# Side-chain recognition between a nanobody and a DUF7344 protein

The starting design is a nanobody that rests its CDR loops and neighbouring framework against helices of a DUF7344 domain-containing protein from *Salinigranum halophilum*. All structures and binding effects here are computed, not measured, and may be mistaken.

Target sequence: MSSTSGSNRTQLPTGEVDLTADELFSVLSDRRRRCVLSALYREDDQLTRESLTAELAHGTQDDPREAAVHLHHLVLPKLEGTTLVSCPNEELVALTSDGSSVATWLDAVT

Starting nanobody: EVQLVESGGGVVQPGGSLRLSCVASRITYILNNVAWYRQTPGNQRDWLATILSFGLTLYADSVKGRFTVSRDNAKNTVYLQMNSLRPEDTALYYCRDYTNDYWGQGTLVTVSS

Predicted structure:
């Protein structure tokens, strides 16, 4: 819990979250997953799927239909599977506690 | 089709240094997200260090301060600089590409007096 110092962090947050280093690197290797985590962080930890699709399309310079396909089939399944986001209903995507910790760390190191 | 190739392993005395290299078998395959692991007989592979596509480097506590991972984009090569080597660092060292989950066959490091 206290393994990080302020907002400028270079250490892996695995002691603060329920992920192994290996799982975290797998998540962070894909720029689309990083884009979604960062967008949720900037927007107070949740967005609608529509808004998140727009953020992803902008951040990756994909057309919105392609971004929606990637978000639904690739990005969200991985982020949910690692318990970094949750989808409380069909329209909302939210950072979990672990997701907020990872996203905060990601913001500090990028 | 793509395999990673580690090199630079060898025999060194305690306190010595080695630099390992990781390249792709195809010159056109760009190494972006690479990690180093090591394995002793009968044990799982242990993660050591990672360099991510956006430049961040991360280390396991067991090697922090002694090992440094780096990337030379012009040579498309990822390095592991290992300093202050100890007998317990004796292992087979692997690099792994997280982008497409490719592995190398490993390079042996032996630290012995």
């Amino acid at each position: 819990m206290s393994s990080t110092s302020g907002s400028n962090r270079t250490q892996l947050p695995t002691g603060e979250v329920d992920l192994t280093a290996d799982e975290l690197f797998s998540v962070l290797s894909d720029r689309r997953r990083r884009c979604v985590l960062s967008a949720l962080y900037r927007e107070d930890d949740q967005l609608t799927r529509e808004s998140l699709t727009a953020e992803l399309a902008h951040g990756t310079q994909d057309d919105p239909r392609e971004a929606a396909v990637h978000l639904h089939h690739l990005v969200l399944p991985k982020l949910e599977g690692t318990t970094l986001v949750s989808c409380p209903n069909e329209e909302l995507v939210a950072l979990t506690s672990d997701g907020s910790s990872v996203a905060t760390w990601l913001d500090a190191v990028t | 089709e793509v395999q990673l190739v580690e090199s630079g392993g060898g025999v060194v005395q305690p306190g010595g240094s080695l630099r390992l290299s990781c390249v792709a078998s195809r010159i056109t395959y760009i190494l972006n997200n690479v990690a180093w692991y090591r394995q002793t007989p009968g044990n799982q592979r242990d993660w050591l260090a990672t360099i991510l596509s956006f430049g961040l480097t991360l280390y396991a506590d067991s090697v922090k301060g002694r090992f440094t991972v780096s990337r030379d984009n012009a040579k498309n090569t990822v390095y592991l600089q290992m300093n202050s080597l100890r007998p317990e660092d004796t292992a087979l060292y692997y690099c792994r590409d997280y982008t497409n989950d490719y592995w190398g066959q490993g390079t042996l490091v032996t630290v012995s007096s």

Numbering is sequential along each chain and follows no antibody scheme. The binder's Trp47, Thr50, Leu58 and Tyr98 surround target Phe25, while its Tyr37, Arg96 and Tyr98 make polar contacts with target Asp22. CDR2 covers a hydrophobic patch that includes target Leu28, Trp105 and Val109. Every mutation is in the binder, and each design is compared with its parent, the best design so far.

## Tyrosine 98 to histidine

Tyr98, in CDR3, hydrogen-bonds to target Asp22 and lies against Phe25, Ser26 and Ser29. With histidine, predicted binding is much weaker. No reliable pose emerges, so the cause is uncertain, though the smaller ring may not span those contacts.

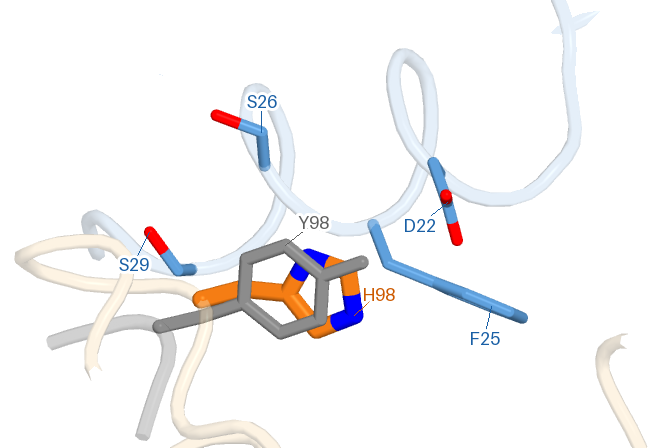
Tyrosine 98 to histidine, with the old side chain gray, the new one orange, and target Asp22, Phe25, Ser26 and Ser29 blue. In every panel, a dashed line is a polar contact in that particular model; the discussion ignores those that don't recur across predictions.

## Arginine 96 to glutamate

Arg96, also in CDR3, forms a salt bridge with target Asp22. The calculation strongly disfavors glutamate and cannot place the binder with confidence. Reversing the charge probably turns attraction into repulsion.

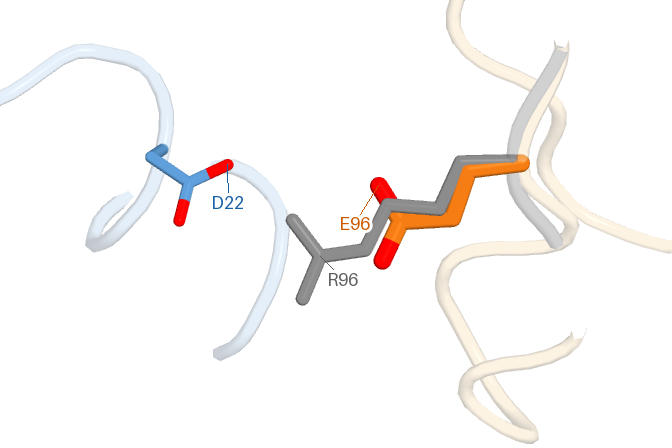
Arginine 96 to glutamate, overlaid on the parent's pose beside target Asp22.

## Leucine 58 to lysine

In CDR2, Leu58 touches target Leu12, Phe25 and Trp105. Lysine is predicted to weaken binding greatly. The complex becomes ill defined, plausibly because a charge is costly to bury among nonpolar groups.

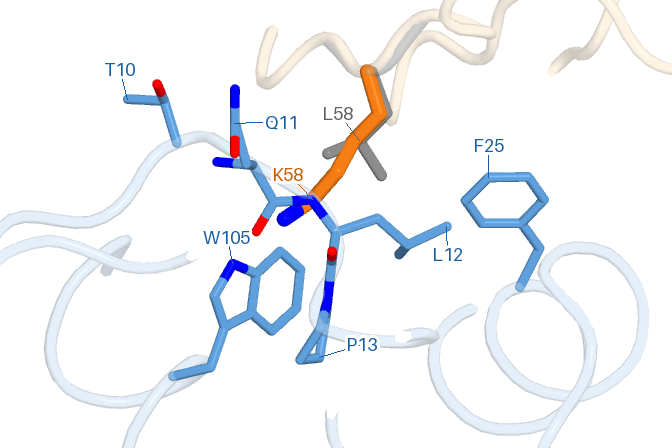
Leucine 58 to lysine, overlaid on the parent's pose near target Leu12, Phe25 and Trp105.

## Threonine 50 to serine and arginine 96 to tyrosine

Thr50 of CDR2 rests on target Phe25, and binder Arg96 pairs with target Asp22. Predicted affinity is far lower for the double mutant, which has no dependable pose. It loses both a methyl group and a positive charge, and their effects cannot be separated.

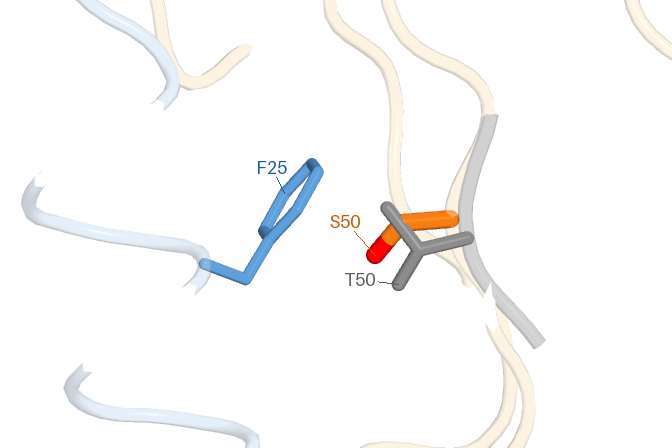
Threonine 50 to serine beside target Phe25.

## Asparagine 33 to threonine

Asn33, in CDR1, touches target Ser29 and hydrogen-bonds to its backbone. Threonine is favored by the calculation, and this design becomes the parent.

Thr33 keeps the contact but not the hydrogen bond, and the pose shifts. Binder Asn32 now bonds to that backbone, and binder Ser53 to target Arg34. The binder's Trp47 and Leu58 lose contact with target Ala21 and Trp105, respectively. The gain may come from this resettling more than from threonine's own contact.

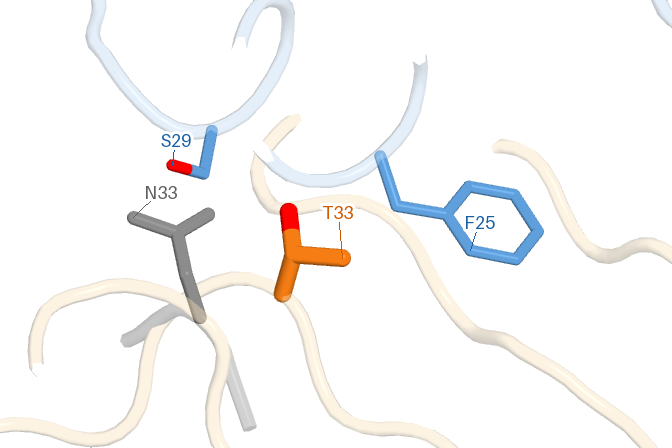
Asparagine 33 to threonine near target Phe25 and Ser29.

## Threonine 33 to valine and leucine 56 to phenylalanine

Binder Thr33 meets target Ser29, while Leu56 of CDR2 lies on target Thr10, Trp105 and Val109. Together the mutations are predicted to weaken binding. Valine adds a contact with target Phe25 and phenylalanine keeps leucine's partners, so the contacts do not explain the loss.

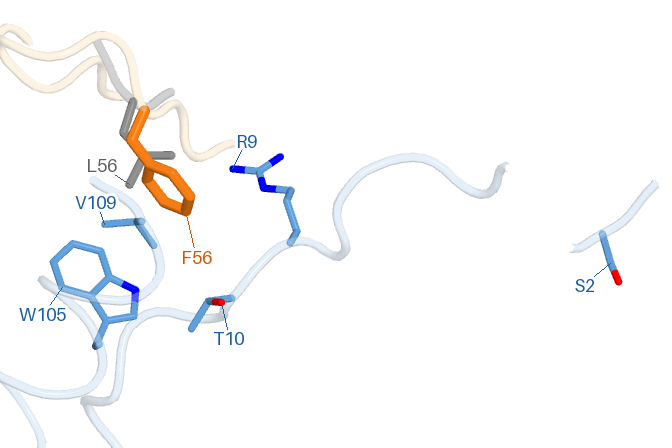
Leucine 56 to phenylalanine near target Thr10, Trp105 and Val109.

## Tyrosine 98 to methionine

In this parent, Tyr98 hydrogen-bonds to target Asp22 and presses against it, Phe25 and Ser26. Predicted binding is much weaker with methionine, and no convincing pose remains. A flexible chain may be a poor substitute for a flat, polar ring.

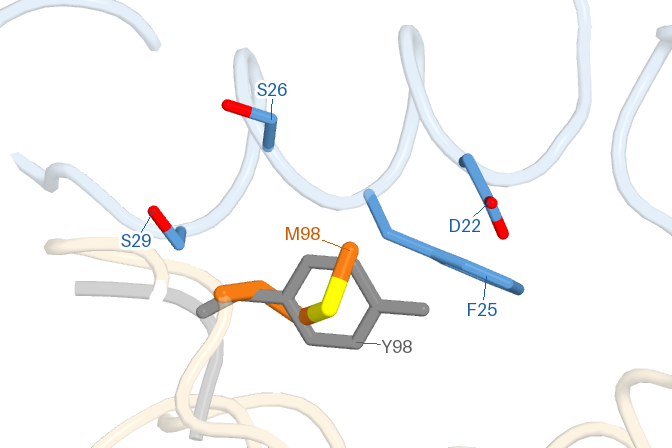
Tyrosine 98 to methionine among target Asp22, Phe25, Ser26 and Ser29.

## Serine 53 to threonine

Ser53, in CDR2, hydrogen-bonds to target Arg34. Threonine lowers predicted affinity. The bond survives, so the contacts offer no explanation, although a branched side chain might fit the loop less comfortably.

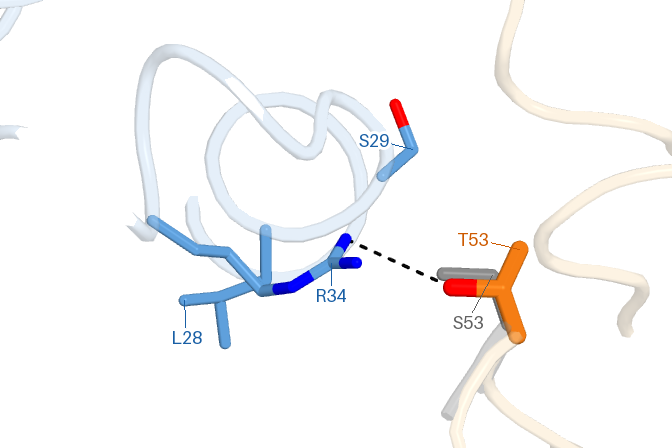
Serine 53 to threonine near target Leu28, Ser29 and Arg34.

## Tyrosine 98 to histidine in the Thr33 parent

Histidine again replaces the tyrosine that contacts target Asp22, Phe25 and Ser26. This time predicted binding is about the same, and the parent is retained.

In a shifted pose, His98 touches target Asp22 and Phe25 without the hydrogen bond, and binder Asn32 no longer packs against target Ser29. The tyrosine's bond thus seems dispensable here. The contacts that arrived with Thr33 may cushion a mutation that the starting design could not tolerate.

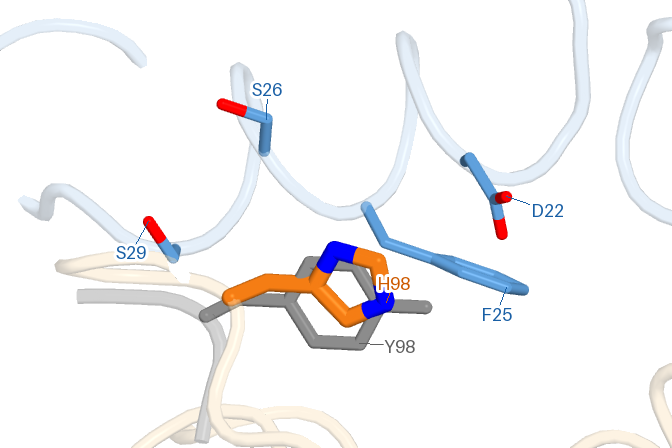
Tyrosine 98 to histidine among target Asp22, Phe25, Ser26 and Ser29.

## Phenylalanine 54 to glutamate and threonine 57 to asparagine

Within CDR2, Phe54 covers target Arg34, Leu106, Val109 and Thr110, whereas Thr57 has no lasting partner. The pair is heavily disfavored by the calculation, leaving the binder's placement uncertain. Putting a carboxylate on a largely nonpolar patch is a likely cause, but neither mutation is tested alone.

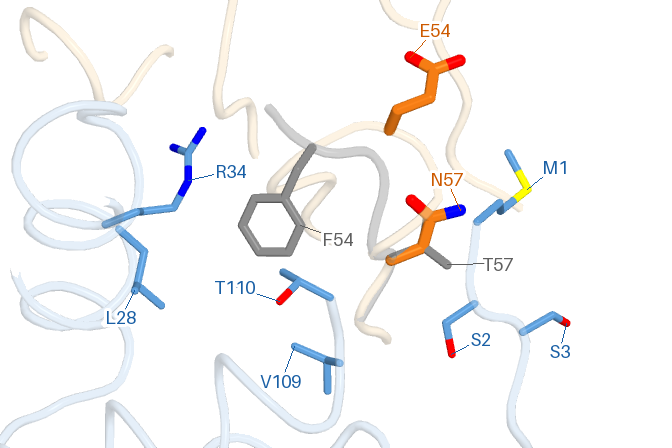
Phenylalanine 54 to glutamate and threonine 57 to asparagine, overlaid on the parent's pose with target residues including Arg34, Val109 and Thr110.

## Serine 53 to glutamate and threonine 57 to serine

Binder Ser53 bonds to target Arg34, and binder Thr57 makes no persistent contact. Predicted affinity is lower after these mutations. Glu53 forms a salt bridge with the arginine, Ser57 stays unengaged, and the pose shifts. The new ion pair may not repay the cost of desolvation and repositioning.

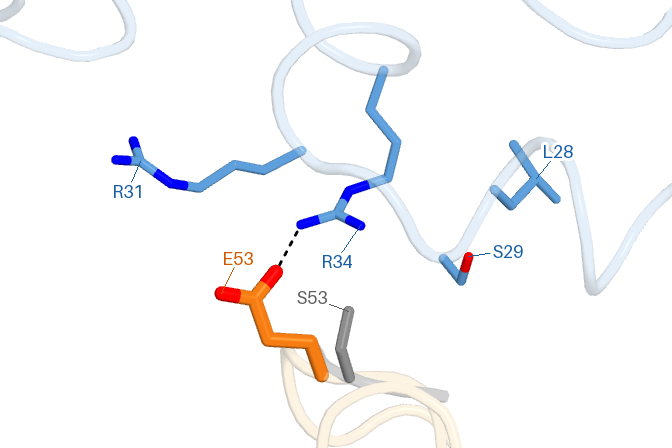
Serine 53 to glutamate near target Leu28, Ser29, Arg31 and Arg34.

## Glycine 55 to lysine

Gly55 lies in CDR2 with no regular target contact. Lysine makes predicted binding far weaker, with no trustworthy pose. Lost contacts cannot account for this. The loop may need a backbone turn that glycine adopts easily, or may tolerate the added charge poorly.

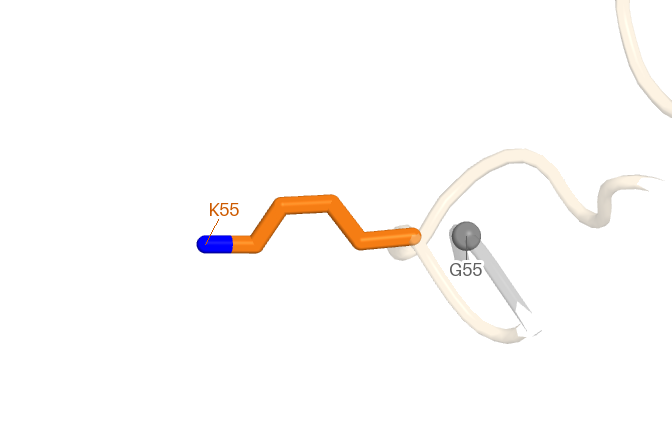
Glycine 55 to lysine, with no target residue near enough to be drawn.

## Phenylalanine 54 to lysine and arginine 96 to phenylalanine

Binder Phe54 lies across target Arg34, Leu106, Val109 and Thr110, and binder Arg96 bridges to target Asp22. Predicted affinity is much lower for this design, whose docking is unresolved. Either lysine's charge near the target arginine or the missing salt bridge could be responsible.

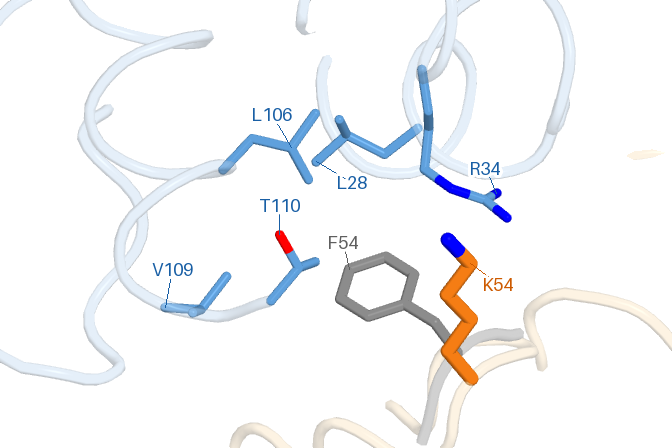
Phenylalanine 54 to lysine, overlaid on the parent's pose near target Arg34, Leu106, Val109 and Thr110.

## Asparagine 32 to aspartate

Asn32 of CDR1 touches target Ser29 and hydrogen-bonds to its backbone. Aspartate is predicted to weaken binding sharply, and no clear pose is found. The two side chains are similar in shape, which points to the negative charge, perhaps placed near a backbone carbonyl.

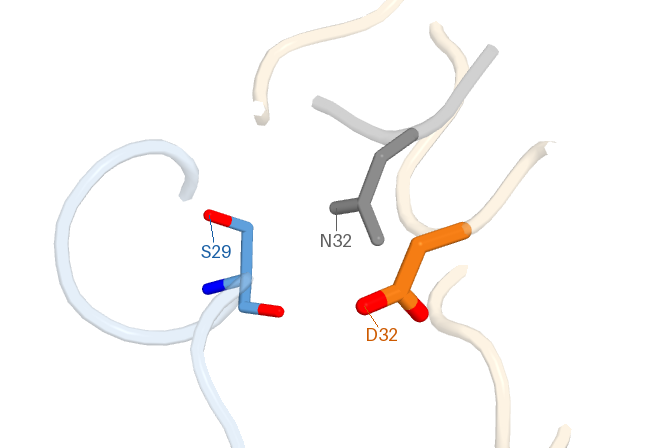
Asparagine 32 to aspartate beside target Ser29.

## Leucine 52 to phenylalanine

In the parent, Leu52 of CDR2 only grazes target Phe25 and Trp105. Predicted binding is stronger with phenylalanine, which is carried forward. The ring packs against target Phe25, Leu28 and Trp105, apparently filling hydrophobic space that leucine left open. This seems to outweigh the loss of the bond from binder Ser53 to target Arg34.

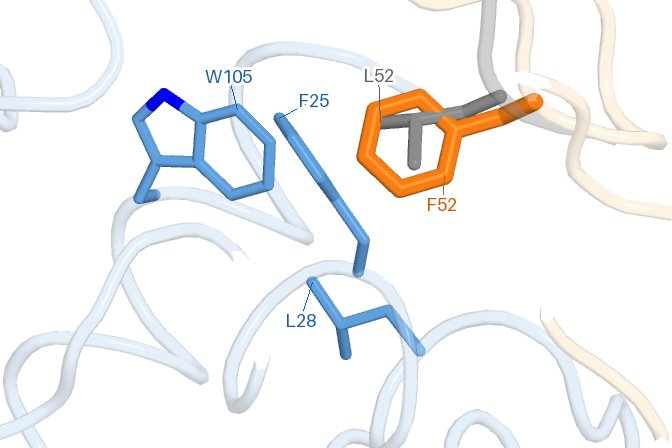
Leucine 52 to phenylalanine among target Phe25, Leu28 and Trp105.

## Leucine 58 to phenylalanine and threonine 99 to glycine

Binder Leu58 now contacts only target Phe25, and Thr99 of CDR3 brushes target Ser29. The calculation favors the pair, and both join the parent.

Phe58 reaches target Thr10, Gln11, Leu12, Phe25 and Trp105, while Gly99 remains marginal. Broader aromatic packing is a plausible explanation, consistent with lysine's poor showing at position 58, but glycine may also contribute.

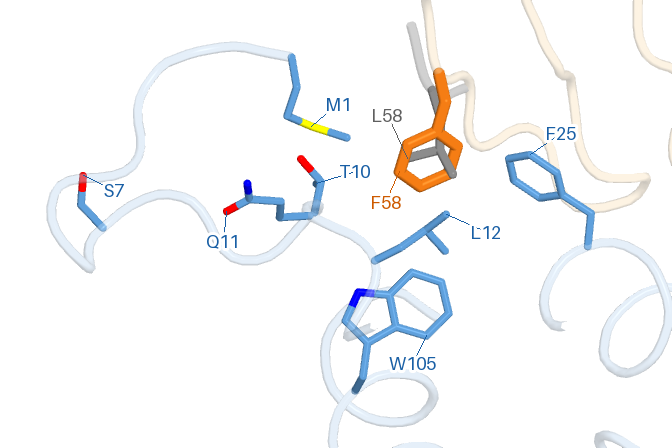
Leucine 58 to phenylalanine near target Thr10, Gln11, Leu12, Phe25 and Trp105.

## Asparagine 32 to serine

Binder Asn32 still rests on target Ser29 and bonds to its backbone. Predicted affinity is higher with serine, and the mutation is kept.

Ser32 retains the contact without the hydrogen bond. Binder Ser53 regains its bond to target Arg34, while binder Phe58 parts from target Trp105. Given the aspartate result, a compact, neutral side chain appears to matter more here than the backbone bond.

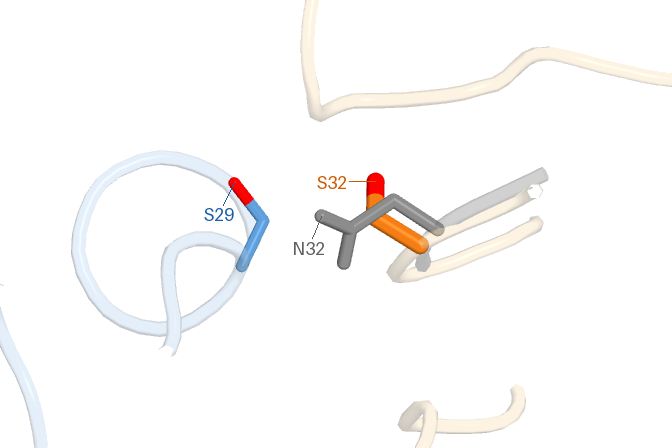
Asparagine 32 to serine beside target Ser29.

## Threonine 57 to serine

Binder Thr57 now skims target Ser3 and Thr4. Serine leaves predicted binding essentially unchanged, so the parent stands. Ser57 has no stable contact, as suits a peripheral position. This suggests that glutamate 53 caused the loss when the two were combined, although the parent differed.

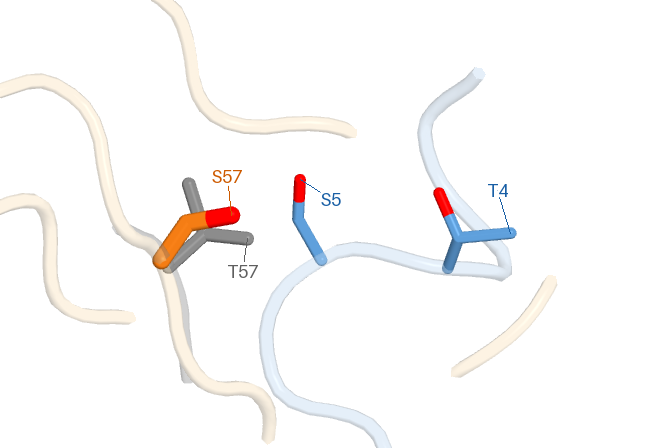
Threonine 57 to serine near target Thr4 and Ser5.

## The resulting nanobody

The best design combines asparagine 32 to serine, asparagine 33 to threonine, leucine 52 to phenylalanine, leucine 58 to phenylalanine and threonine 99 to glycine. Its predicted binding is far stronger than the starting design's, and its interface is modelled with confidence.

Final sequence: EVQLVESGGGVVQPGGSLRLSCVASRITYILSTVAWYRQTPGNQRDWLATIFSFGLTFYADSVKGRFTVSRDNAKNTVYLQMNSLRPEDTALYYCRDYGNDYWGQGTLVTVSS

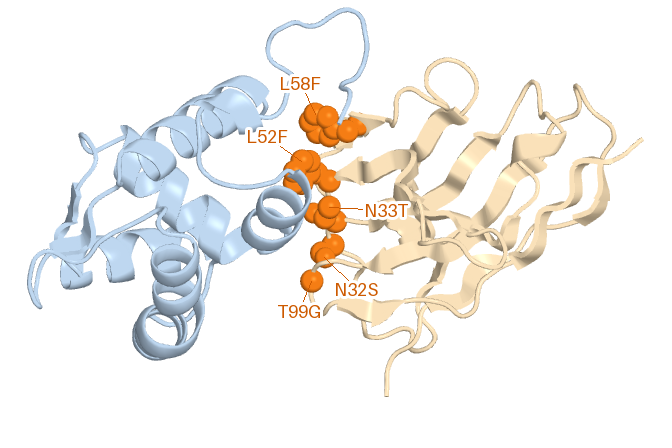
The final complex, with the target pale blue, the binder pale orange and side chains that differ from the start as orange spheres.

## What this target wants from a binder

The predictions favor a hydrophobic CDR2 face over target Phe25, Leu28 and Trp105. Phenylalanine suits binder position 52 and probably 58, with the binder's Trp47, Thr50, Phe54 and Leu56 completing the surface. Target Asp22 is best served by arginine at binder position 96 and a polar ring at 98, where tyrosine is more dependable than histidine. Small, neutral hydroxyl side chains are favored at binder positions 32 and 33, beside target Ser29, and serine at 53, beside target Arg34.

The predictions argue against replacing the binder's Arg96 or Gly55, enlarging its Ser53, placing methionine at 98, or introducing charge at 32, 54 or 58, though the evidence at 54 comes only from double mutants.